# Reshaping an antibody against a DUF2783 domain-containing protein

The binder covers a patch of a DUF2783 domain-containing protein formed by helices and the loops that follow them. The surface is rich in charge, with arginine and lysine in one stretch and acidic residues interspersed with hydrophobic ones in another.

Target sequence: MPGITDPDELKFLESVFEEACRVSKVSRDSPEAENMALKLMLLHQSGVDDRGQLLEATIALADPDADQG

Starting antibody Fv: VH: EVQLVQSGAEVKKPGSSVKVSCKASGYTFSSQYMSWVRQAPGQGLEWMGEINTNNGNTYYAQKFQGRVTITADESTSTAYMELSSLRSEDTAVYYCARDGDSGNPALAYWGQGTLVTVSS VL: NFMLTQPHSVSESPGKTVTISCTRSSGNIRVYNVQWYQQRPGSAPTTVIYRSNKRPSGVPDRFSGSIDSSSNSASLTISGLKTEDEADYYCQSYDSSLSEYVFGGGTKLTVL

The predicted pose of the binder on its target:
């Protein structure tokens, strides 16, 4: 993760990212995964620290077409 | 062609352990998660856990935490599920199942199932 | 954690349409993808819907999935029912609080 030097912060964000990819079944080397990683990093830098909020926002990028409403 | 071939049926006594194997072929074993799902006779599907075969990380359903161990051996392309402290309620068909291709979160490929019977 | 509640059974005549519901007791059904599996007697399950509304290759277009955010539910709709559709159907989603996947209790579809 560019711009992150704290080892504990890096571990936290990597854990969230791994779970988001796991749930979305998005390959880590895909364009979708790259967009998810960027979103996660920007949210955290903006002050979002809650794991659940970070996870939900990151997962929401994986499939915007699930809406039937 | 993706294939998941499981070990044969087992009869176990209460208090013992069972280890079921799932040999994968037709894809790169380390590229996909492998899940274990069980189904008691006449009942529904129950997710037990999964392993990321690339890094070895495991995730277990809370119900089985402490009794289930999922492992993988990349050299033989085989995943294993071990359930300990067996009771009669653990009588079920146990399935291994692989995720779909990238972007498909469904369990797309299933083994044939392994019946484990727990009786005194 | 949460539950996915399905009707125990539904029945309908060949050629008609049936809808099987899957209601999520907590958390937002829209956030976490819903999968639907078909299981015929004596067989392993197969996927009929993934990502709430998508069909795998080989699944007929008479199978469709949808989400209703107001009732916090997903639905599997099968139109033009055939006798071969008689099976058990399970929905599945993710529980972020426990980091685990949850199946619904299953629905037995009878085609009369």

Numbering runs sequentially along each chain, rather than by an antibody scheme. Nothing is measured in the lab: the structures are computed, and each outcome is judged from the predicted interface.

## Round 1: heavy-chain N52D

Heavy-chain Asn52, in CDR-H2, only grazes target Glu18. The predicted takeaway for N52D is that binding improves, and the mutation is carried forward.

Asp52 makes no stable contact with the target, and light-chain Arg30 loses its salt bridge to target Asp67. The contacts do not explain the gain.

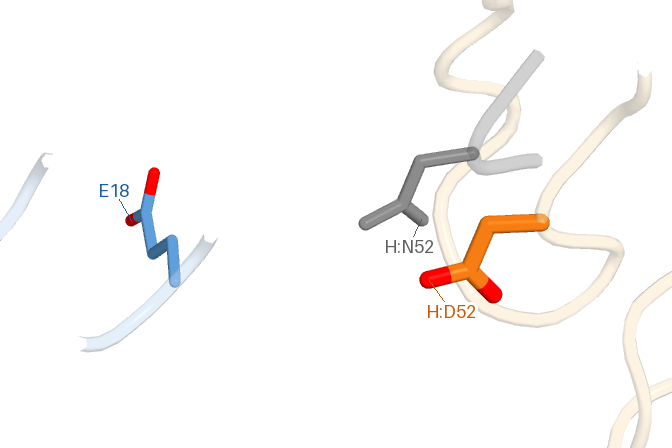
Heavy-chain N52D near target Glu18, with the old side chain gray, the new one orange and the target blue. Throughout, dashed lines are the polar contacts of just the one model drawn; the description keeps to bonds found in a majority of the models.

## Round 2: heavy-chain E50S and Y59I

In CDR-H2, heavy-chain Glu50 forms salt bridges with target Arg22 and Lys25, while heavy-chain Tyr59 rests against the same arginine. With E50S and Y59I introduced, predicted affinity falls sharply, and both are dropped.

The variant cannot be placed on the target with confidence. Removing a complementary charge and an aromatic face probably leaves the basic patch poorly matched, though the two effects cannot be separated.

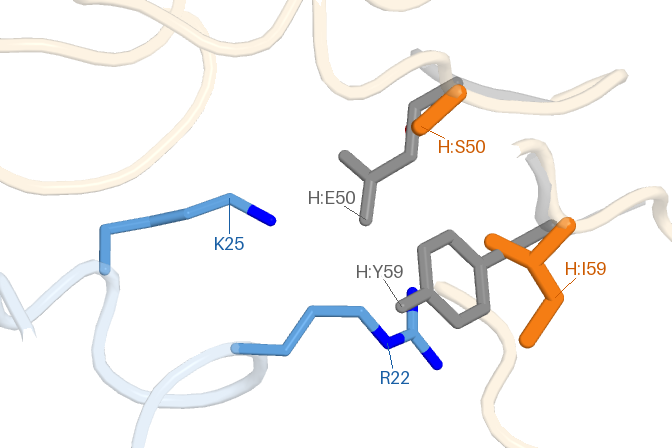
Heavy-chain E50S and Y59I laid onto the earlier pose, with target Arg22 and Lys25.

## Round 3: heavy-chain S102F and light-chain Y32R

Heavy-chain Ser102, in CDR-H3, hydrogen-bonds to the backbone of target Ser27. Light-chain Tyr32, in CDR-L1, lies against target Glu56 and Ile59. Modified through S102F and Y32R, the binder loses much of its predicted affinity, so neither stays.

The pose shifts, with Phe102 meeting target Val26 and Glu32, and Arg32 pairing with target Asp63. Light-chain Tyr101 loses its hydrogen bonds to the target backbone at Arg22 and Val23. The new contacts apparently fail to repay those losses.

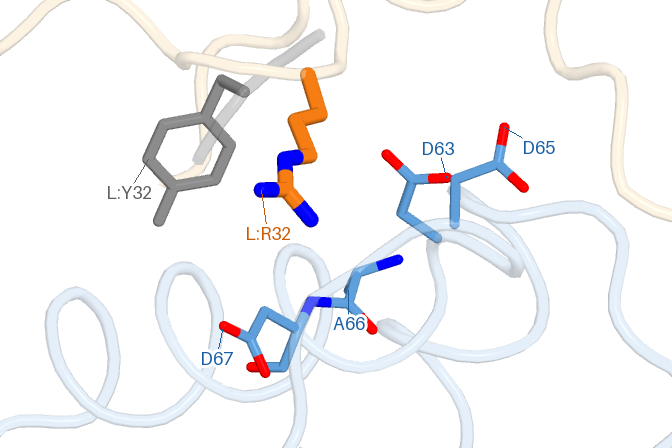
Light-chain Y32R with target Asp63, Asp65, Ala66 and Asp67, the old binder laid onto the new pose.

## Round 4: heavy-chain S102F

Here only heavy-chain Ser102 changes, giving up the hydroxyl that can bond to the backbone of target Ser27. Applied alone, S102F is predicted to be detrimental and is dropped.

Phe102 merely brushes target Lys25, and light-chain Tyr101 loses its bond to the backbone of target Val23. A useful polar contact seems traded for little packing. The milder decline suggests that Y32R added to the cost in round 3.

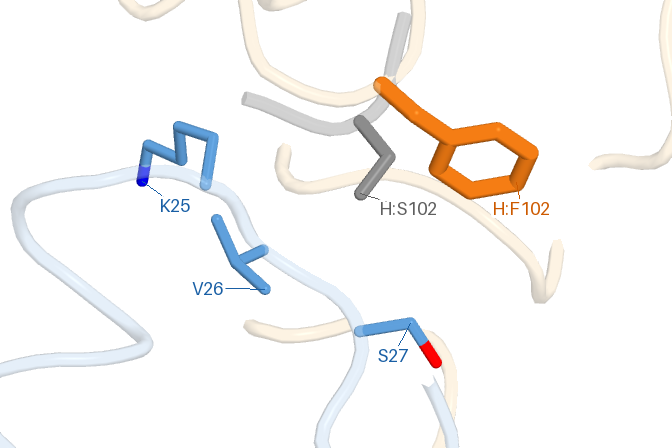
Heavy-chain S102F with target Lys25, Val26 and Ser27.

## Round 5: heavy-chain S102W

The same heavy-chain serine, bonded to the backbone of target Ser27, now becomes tryptophan. The computed verdict on S102W is that it probably makes a worse binder, so serine stays.

Trp102 does settle against target Val26, but the bonds to the target backbone at Ser27 and Val23 disappear again. In this pose, a small polar residue appears to fit better than either aromatic.

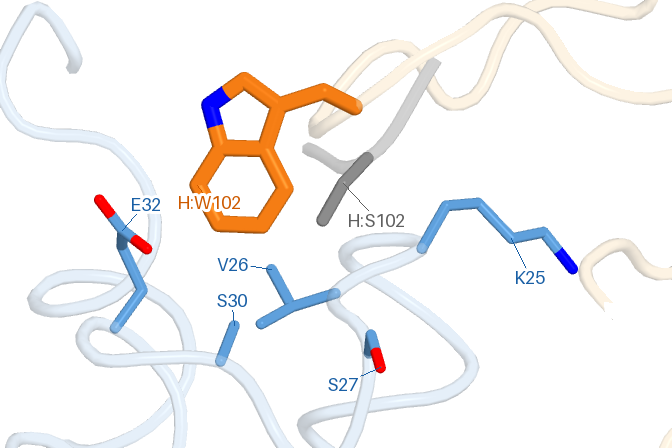
Heavy-chain S102W with target Lys25, Val26, Ser27, Ser30 and Glu32.

## Round 6: heavy-chain N104H and light-chain V31L

Heavy-chain Asn104, in CDR-H3, lightly touches target Ser24 and Lys25. Light-chain Val31, in CDR-L1, sits against target Glu56 and Ile59. The takeaway for this pair is that predicted binding deteriorates greatly, and it is discarded.

His104 remains a marginal contact. Leu31 keeps target Glu56 but loses Ile59, and light-chain Tyr32 comes away from target Glu56. Leucine's shape may disturb the local fit, though the histidine could also be responsible.

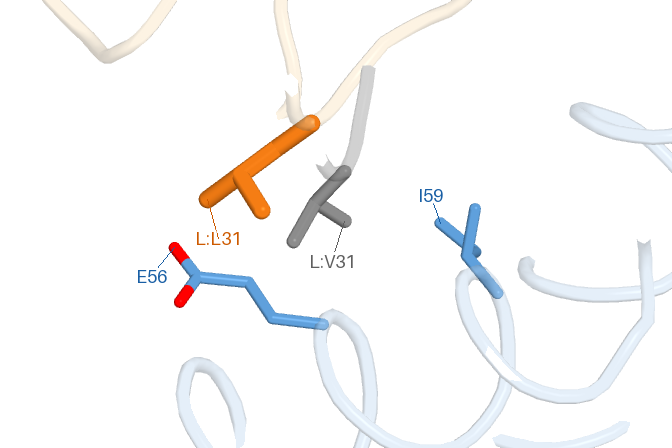
Light-chain V31L with target Glu56 and Ile59.

## Round 7: heavy-chain D99E and P105G

In CDR-H3, heavy-chain Asp99 presses against target Lys25, and heavy-chain Pro105 skims target Val23, Ser24 and Lys25. With D99E and P105G introduced, modelled affinity drops steeply, and neither is kept.

Glu99 forms a salt bridge with target Lys25, but that lysine loses its packing with heavy-chain Tyr33 and its bridge to heavy-chain Glu50. Gly105 hardly reaches it. The longer acid may disrupt the lysine's surroundings, or glycine may loosen a loop that proline stiffened.

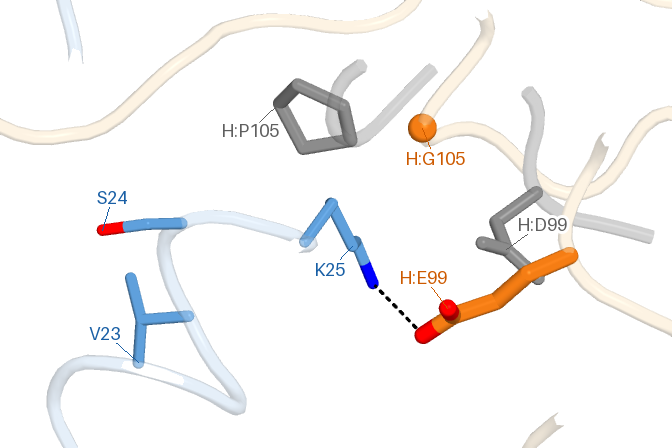
Heavy-chain D99E and P105G with target Val23, Ser24 and Lys25.

## Round 8: heavy-chain L107I and light-chain V31I

Heavy-chain Leu107, in CDR-H3, has no lasting target contact, while light-chain Val31 touches target Glu56 and Ile59. Through L107I and V31I, the binder's predicted affinity rises, and this becomes the best design so far.

Ile107 still makes no stable contact, but Ile31 fits against target Gly52, Leu55 and Glu56. The pose shifts so that heavy-chain Asp52 and Asn54 hydrogen-bond to target Ser27, while heavy-chain Ser102 and Gly103 lose their bonds to the target backbone. Unlike leucine, isoleucine keeps valine's branching near the backbone while adding a carbon, which may suit this helix. Neither mutation is tested alone.

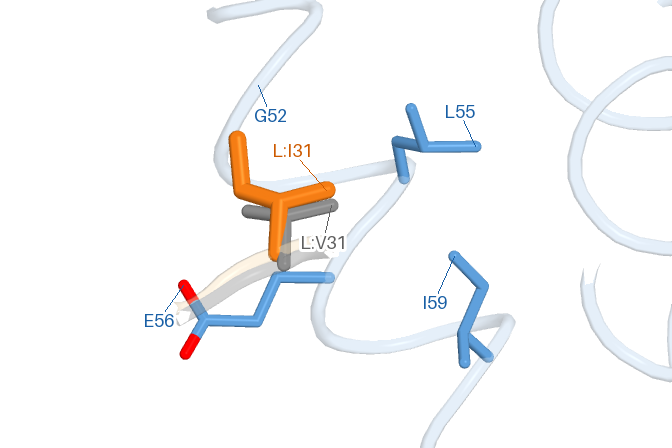
Light-chain V31I with target Gly52, Leu55, Glu56 and Ile59, the old binder laid onto the new pose.

## Round 9: light-chain N33G and S96N

Light-chain Asn33, in CDR-L1, grazes target Val23 and Ile59, and light-chain Ser96, in CDR-L3, just reaches target Glu19. Applied together, N33G and S96N are predicted to be beneficial, and both are carried forward.

Gly33 has no stable contact and Asn96 stays peripheral, but light-chain Tyr32 now lies against target Glu19. Glycine may give its neighbor room to settle, although the credit cannot be assigned to either mutation.

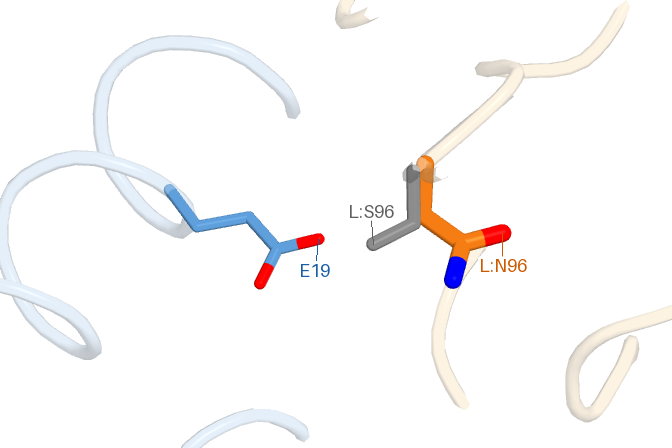
Light-chain S96N with target Glu19.

## Round 10: heavy-chain N57D

Heavy-chain Asn57, in CDR-H2, has no persistent target contact in the best design so far. The prediction marks N57D as probably a neutral change, and it is not adopted.

Asp57 gains a salt bridge with target Arg28. The attraction may be offset by the cost of stripping water from both charges.

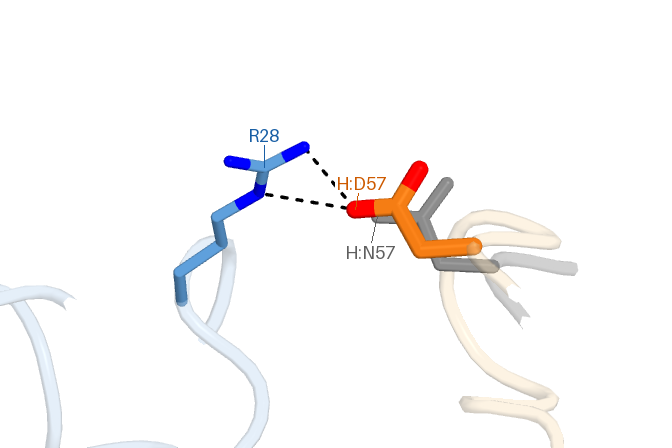
Heavy-chain N57D with target Arg28.

## Round 11: heavy-chain E50R and light-chain Y101E

Heavy-chain Glu50 pairs with target Arg22 and Lys25. Light-chain Tyr101, in CDR-L3, lies against target Val23 and Lys25 and bonds to the valine's backbone. For E50R and Y101E, the takeaway is far weaker predicted binding, and both are dropped.

In a shifted pose, Arg50 sits against the like charge of target Arg22, and Glu101 has no stable partner. Repulsion and the missing ring are both plausible causes.

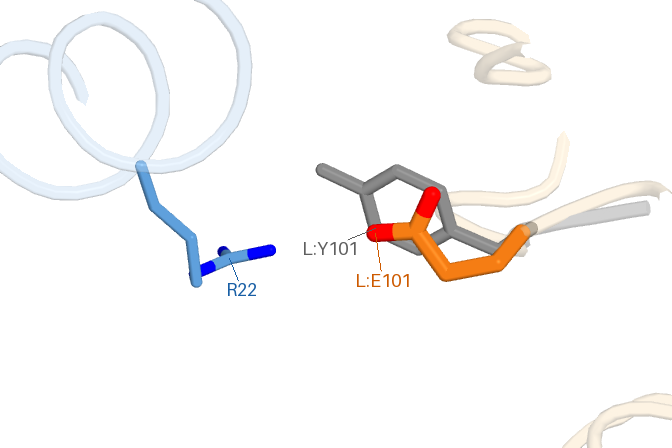
Light-chain Y101E with target Arg22, the old binder laid onto the new pose.

## Round 12: heavy-chain G103S and light-chain K54R

Heavy-chain Gly103, in CDR-H3, skirts the target from Ser24 to Val26 and from Ala62 to Pro64. Light-chain Lys54, in CDR-L2, forms a salt bridge with target Asp63. With G103S and K54R introduced, computed affinity falls a long way, and neither stays.

Arg54 fails to keep the bridge, and Ser103 brushes target Ser27 and Ser30. As the binder shifts, target Lys25 loses heavy-chain Tyr33, Ser35 and Glu50. Even modest changes in size may be enough to unseat this arrangement.

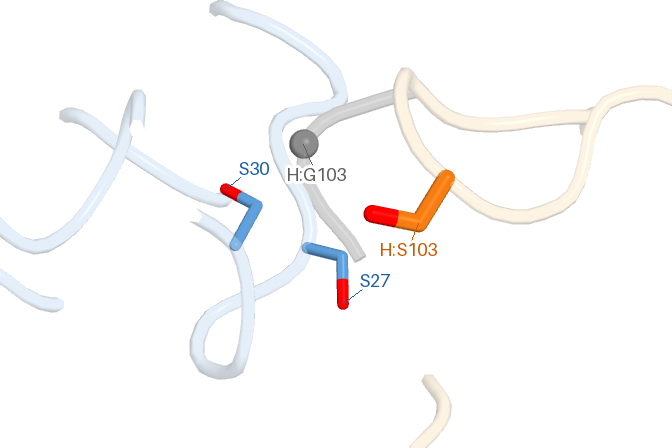
Heavy-chain G103S with target Ser27 and Ser30, the old binder laid onto the new pose.

## Round 13: heavy-chain D52N and light-chain R30G

Heavy-chain Asp52 hydrogen-bonds to target Ser27, and light-chain Arg30, in CDR-L1, forms a salt bridge with target Glu56. Altered through D52N and R30G, the binder has much lower predicted affinity, so the pair is discarded.

Neither new residue holds a contact, and heavy-chain Asn54 also releases target Ser27. This agrees with the preference for aspartate in round 1, though the lost salt bridge may matter too.

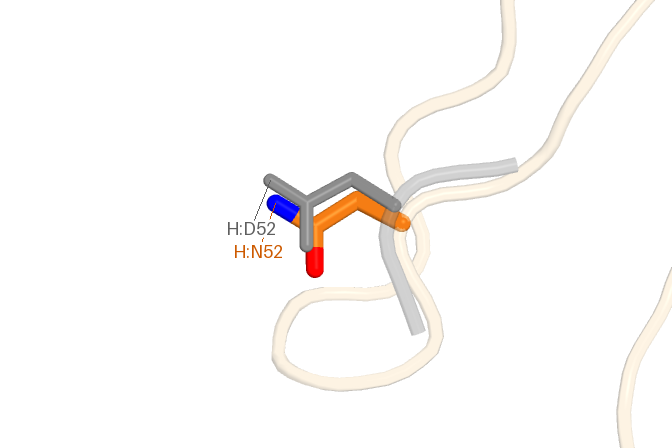
Heavy-chain D52N, the old binder laid onto the new pose, with no target residue near enough to draw.

## Round 14: heavy-chain Y33N and D52L

Heavy-chain Tyr33, in CDR-H1, flanks target Lys25, while heavy-chain Asp52 bonds to target Ser27. Applied to this binder, Y33N and D52L are predicted to be highly detrimental and are not kept.

The pose moves, with Leu52 against target Glu18 and Arg22 and Asn33 scarcely reaching that arginine. New hydrogen bonds form to target Glu18, but they apparently cannot replace those lost at target Lys25 and Ser27.

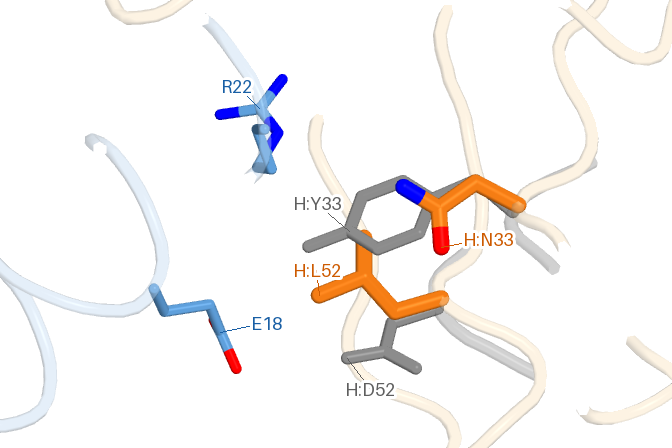
Heavy-chain Y33N and D52L with target Glu18 and Arg22, the old binder laid onto the new pose.

## Round 15: light-chain Y94P

Light-chain Tyr94, in CDR-L3, rests on target Arg22 and Val23. The computed verdict on Y94P is that it probably makes a far worse binder, so tyrosine stays.

Pro94 only grazes target Val23, and the binder adopts a different pose. Proline removes the aromatic surface and constrains the backbone, either of which could explain the loss.

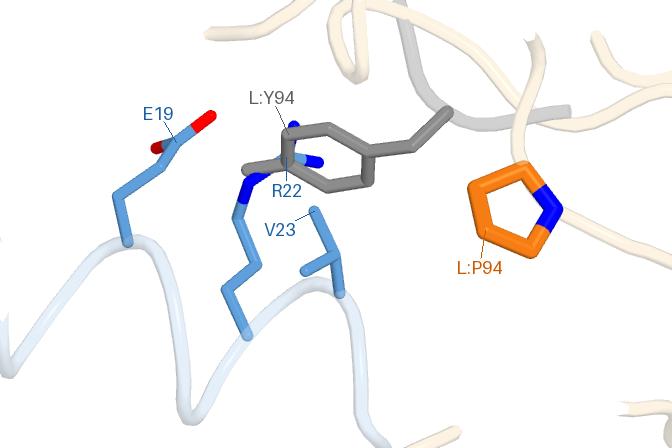
Light-chain Y94P with target Glu19, Arg22 and Val23.

## Round 16: heavy-chain N104H and light-chain N96H

Heavy-chain Asn104 has slight contact with target Ser24, as light-chain Asn96 does with target Glu19. The takeaway for these histidines is that predicted binding deteriorates severely, and both are dropped.

His104 has no stable contact, while His96 reaches target Leu55 in a shifted pose. Target Lys25 again loses heavy-chain Tyr33, Ser35 and Glu50, which probably outweighs the new packing. N104H also features in round 6 but is never isolated.

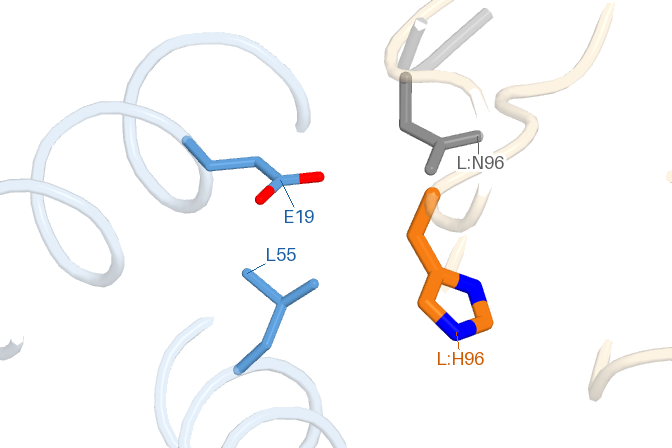
Light-chain N96H with target Glu19 and Leu55.

## The final design and what the target wants

The overall best design comes from round 9 and is predicted to bind far better than the start, with a confidently modelled interface. It carries heavy-chain N52D and L107I and light-chain V31I, N33G and S96N.

Final sequence: VH: EVQLVQSGAEVKKPGSSVKVSCKASGYTFSSQYMSWVRQAPGQGLEWMGEIDTNNGNTYYAQKFQGRVTITADESTSTAYMELSSLRSEDTAVYYCARDGDSGNPAIAYWGQGTLVTVSS VL: NFMLTQPHSVSESPGKTVTISCTRSSGNIRIYGVQWYQQRPGSAPTTVIYRSNKRPSGVPDRFSGSIDSSSNSASLTISGLKTEDEADYYCQSYDNSLSEYVFGGGTKLTVL

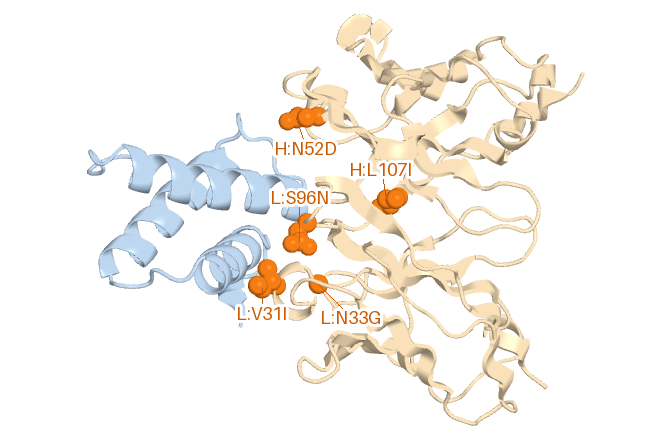
The final complex, with the target pale blue, the binder pale orange and side chains that differ from the start as orange spheres.

The predictions favor acids and aromatic rings around target Arg22, Val23 and Lys25. Heavy-chain Glu50 and Asp99 supply the charge and heavy-chain Ser35 a hydrogen bond, while heavy-chain Tyr33 and Tyr59 and light-chain Tyr94 and Tyr101 provide packing. The target loop at Ser27 and Asp29 suits short polar partners: heavy-chain Asp52, Asn54 and Asn55.

Around target Leu55, they favor branched, hydrophobic Ile31 and aromatic Tyr32 in the light chain, with light-chain Arg30 and Lys54 matching target Glu56 and Asp63.

They disfavor bulky aromatics at heavy-chain position 102, proline at light-chain position 94 and, on evidence from paired mutations, losing the acid at heavy-chain position 50. Above all, they favor keeping the partners of target Lys25 in place over gaining a contact elsewhere.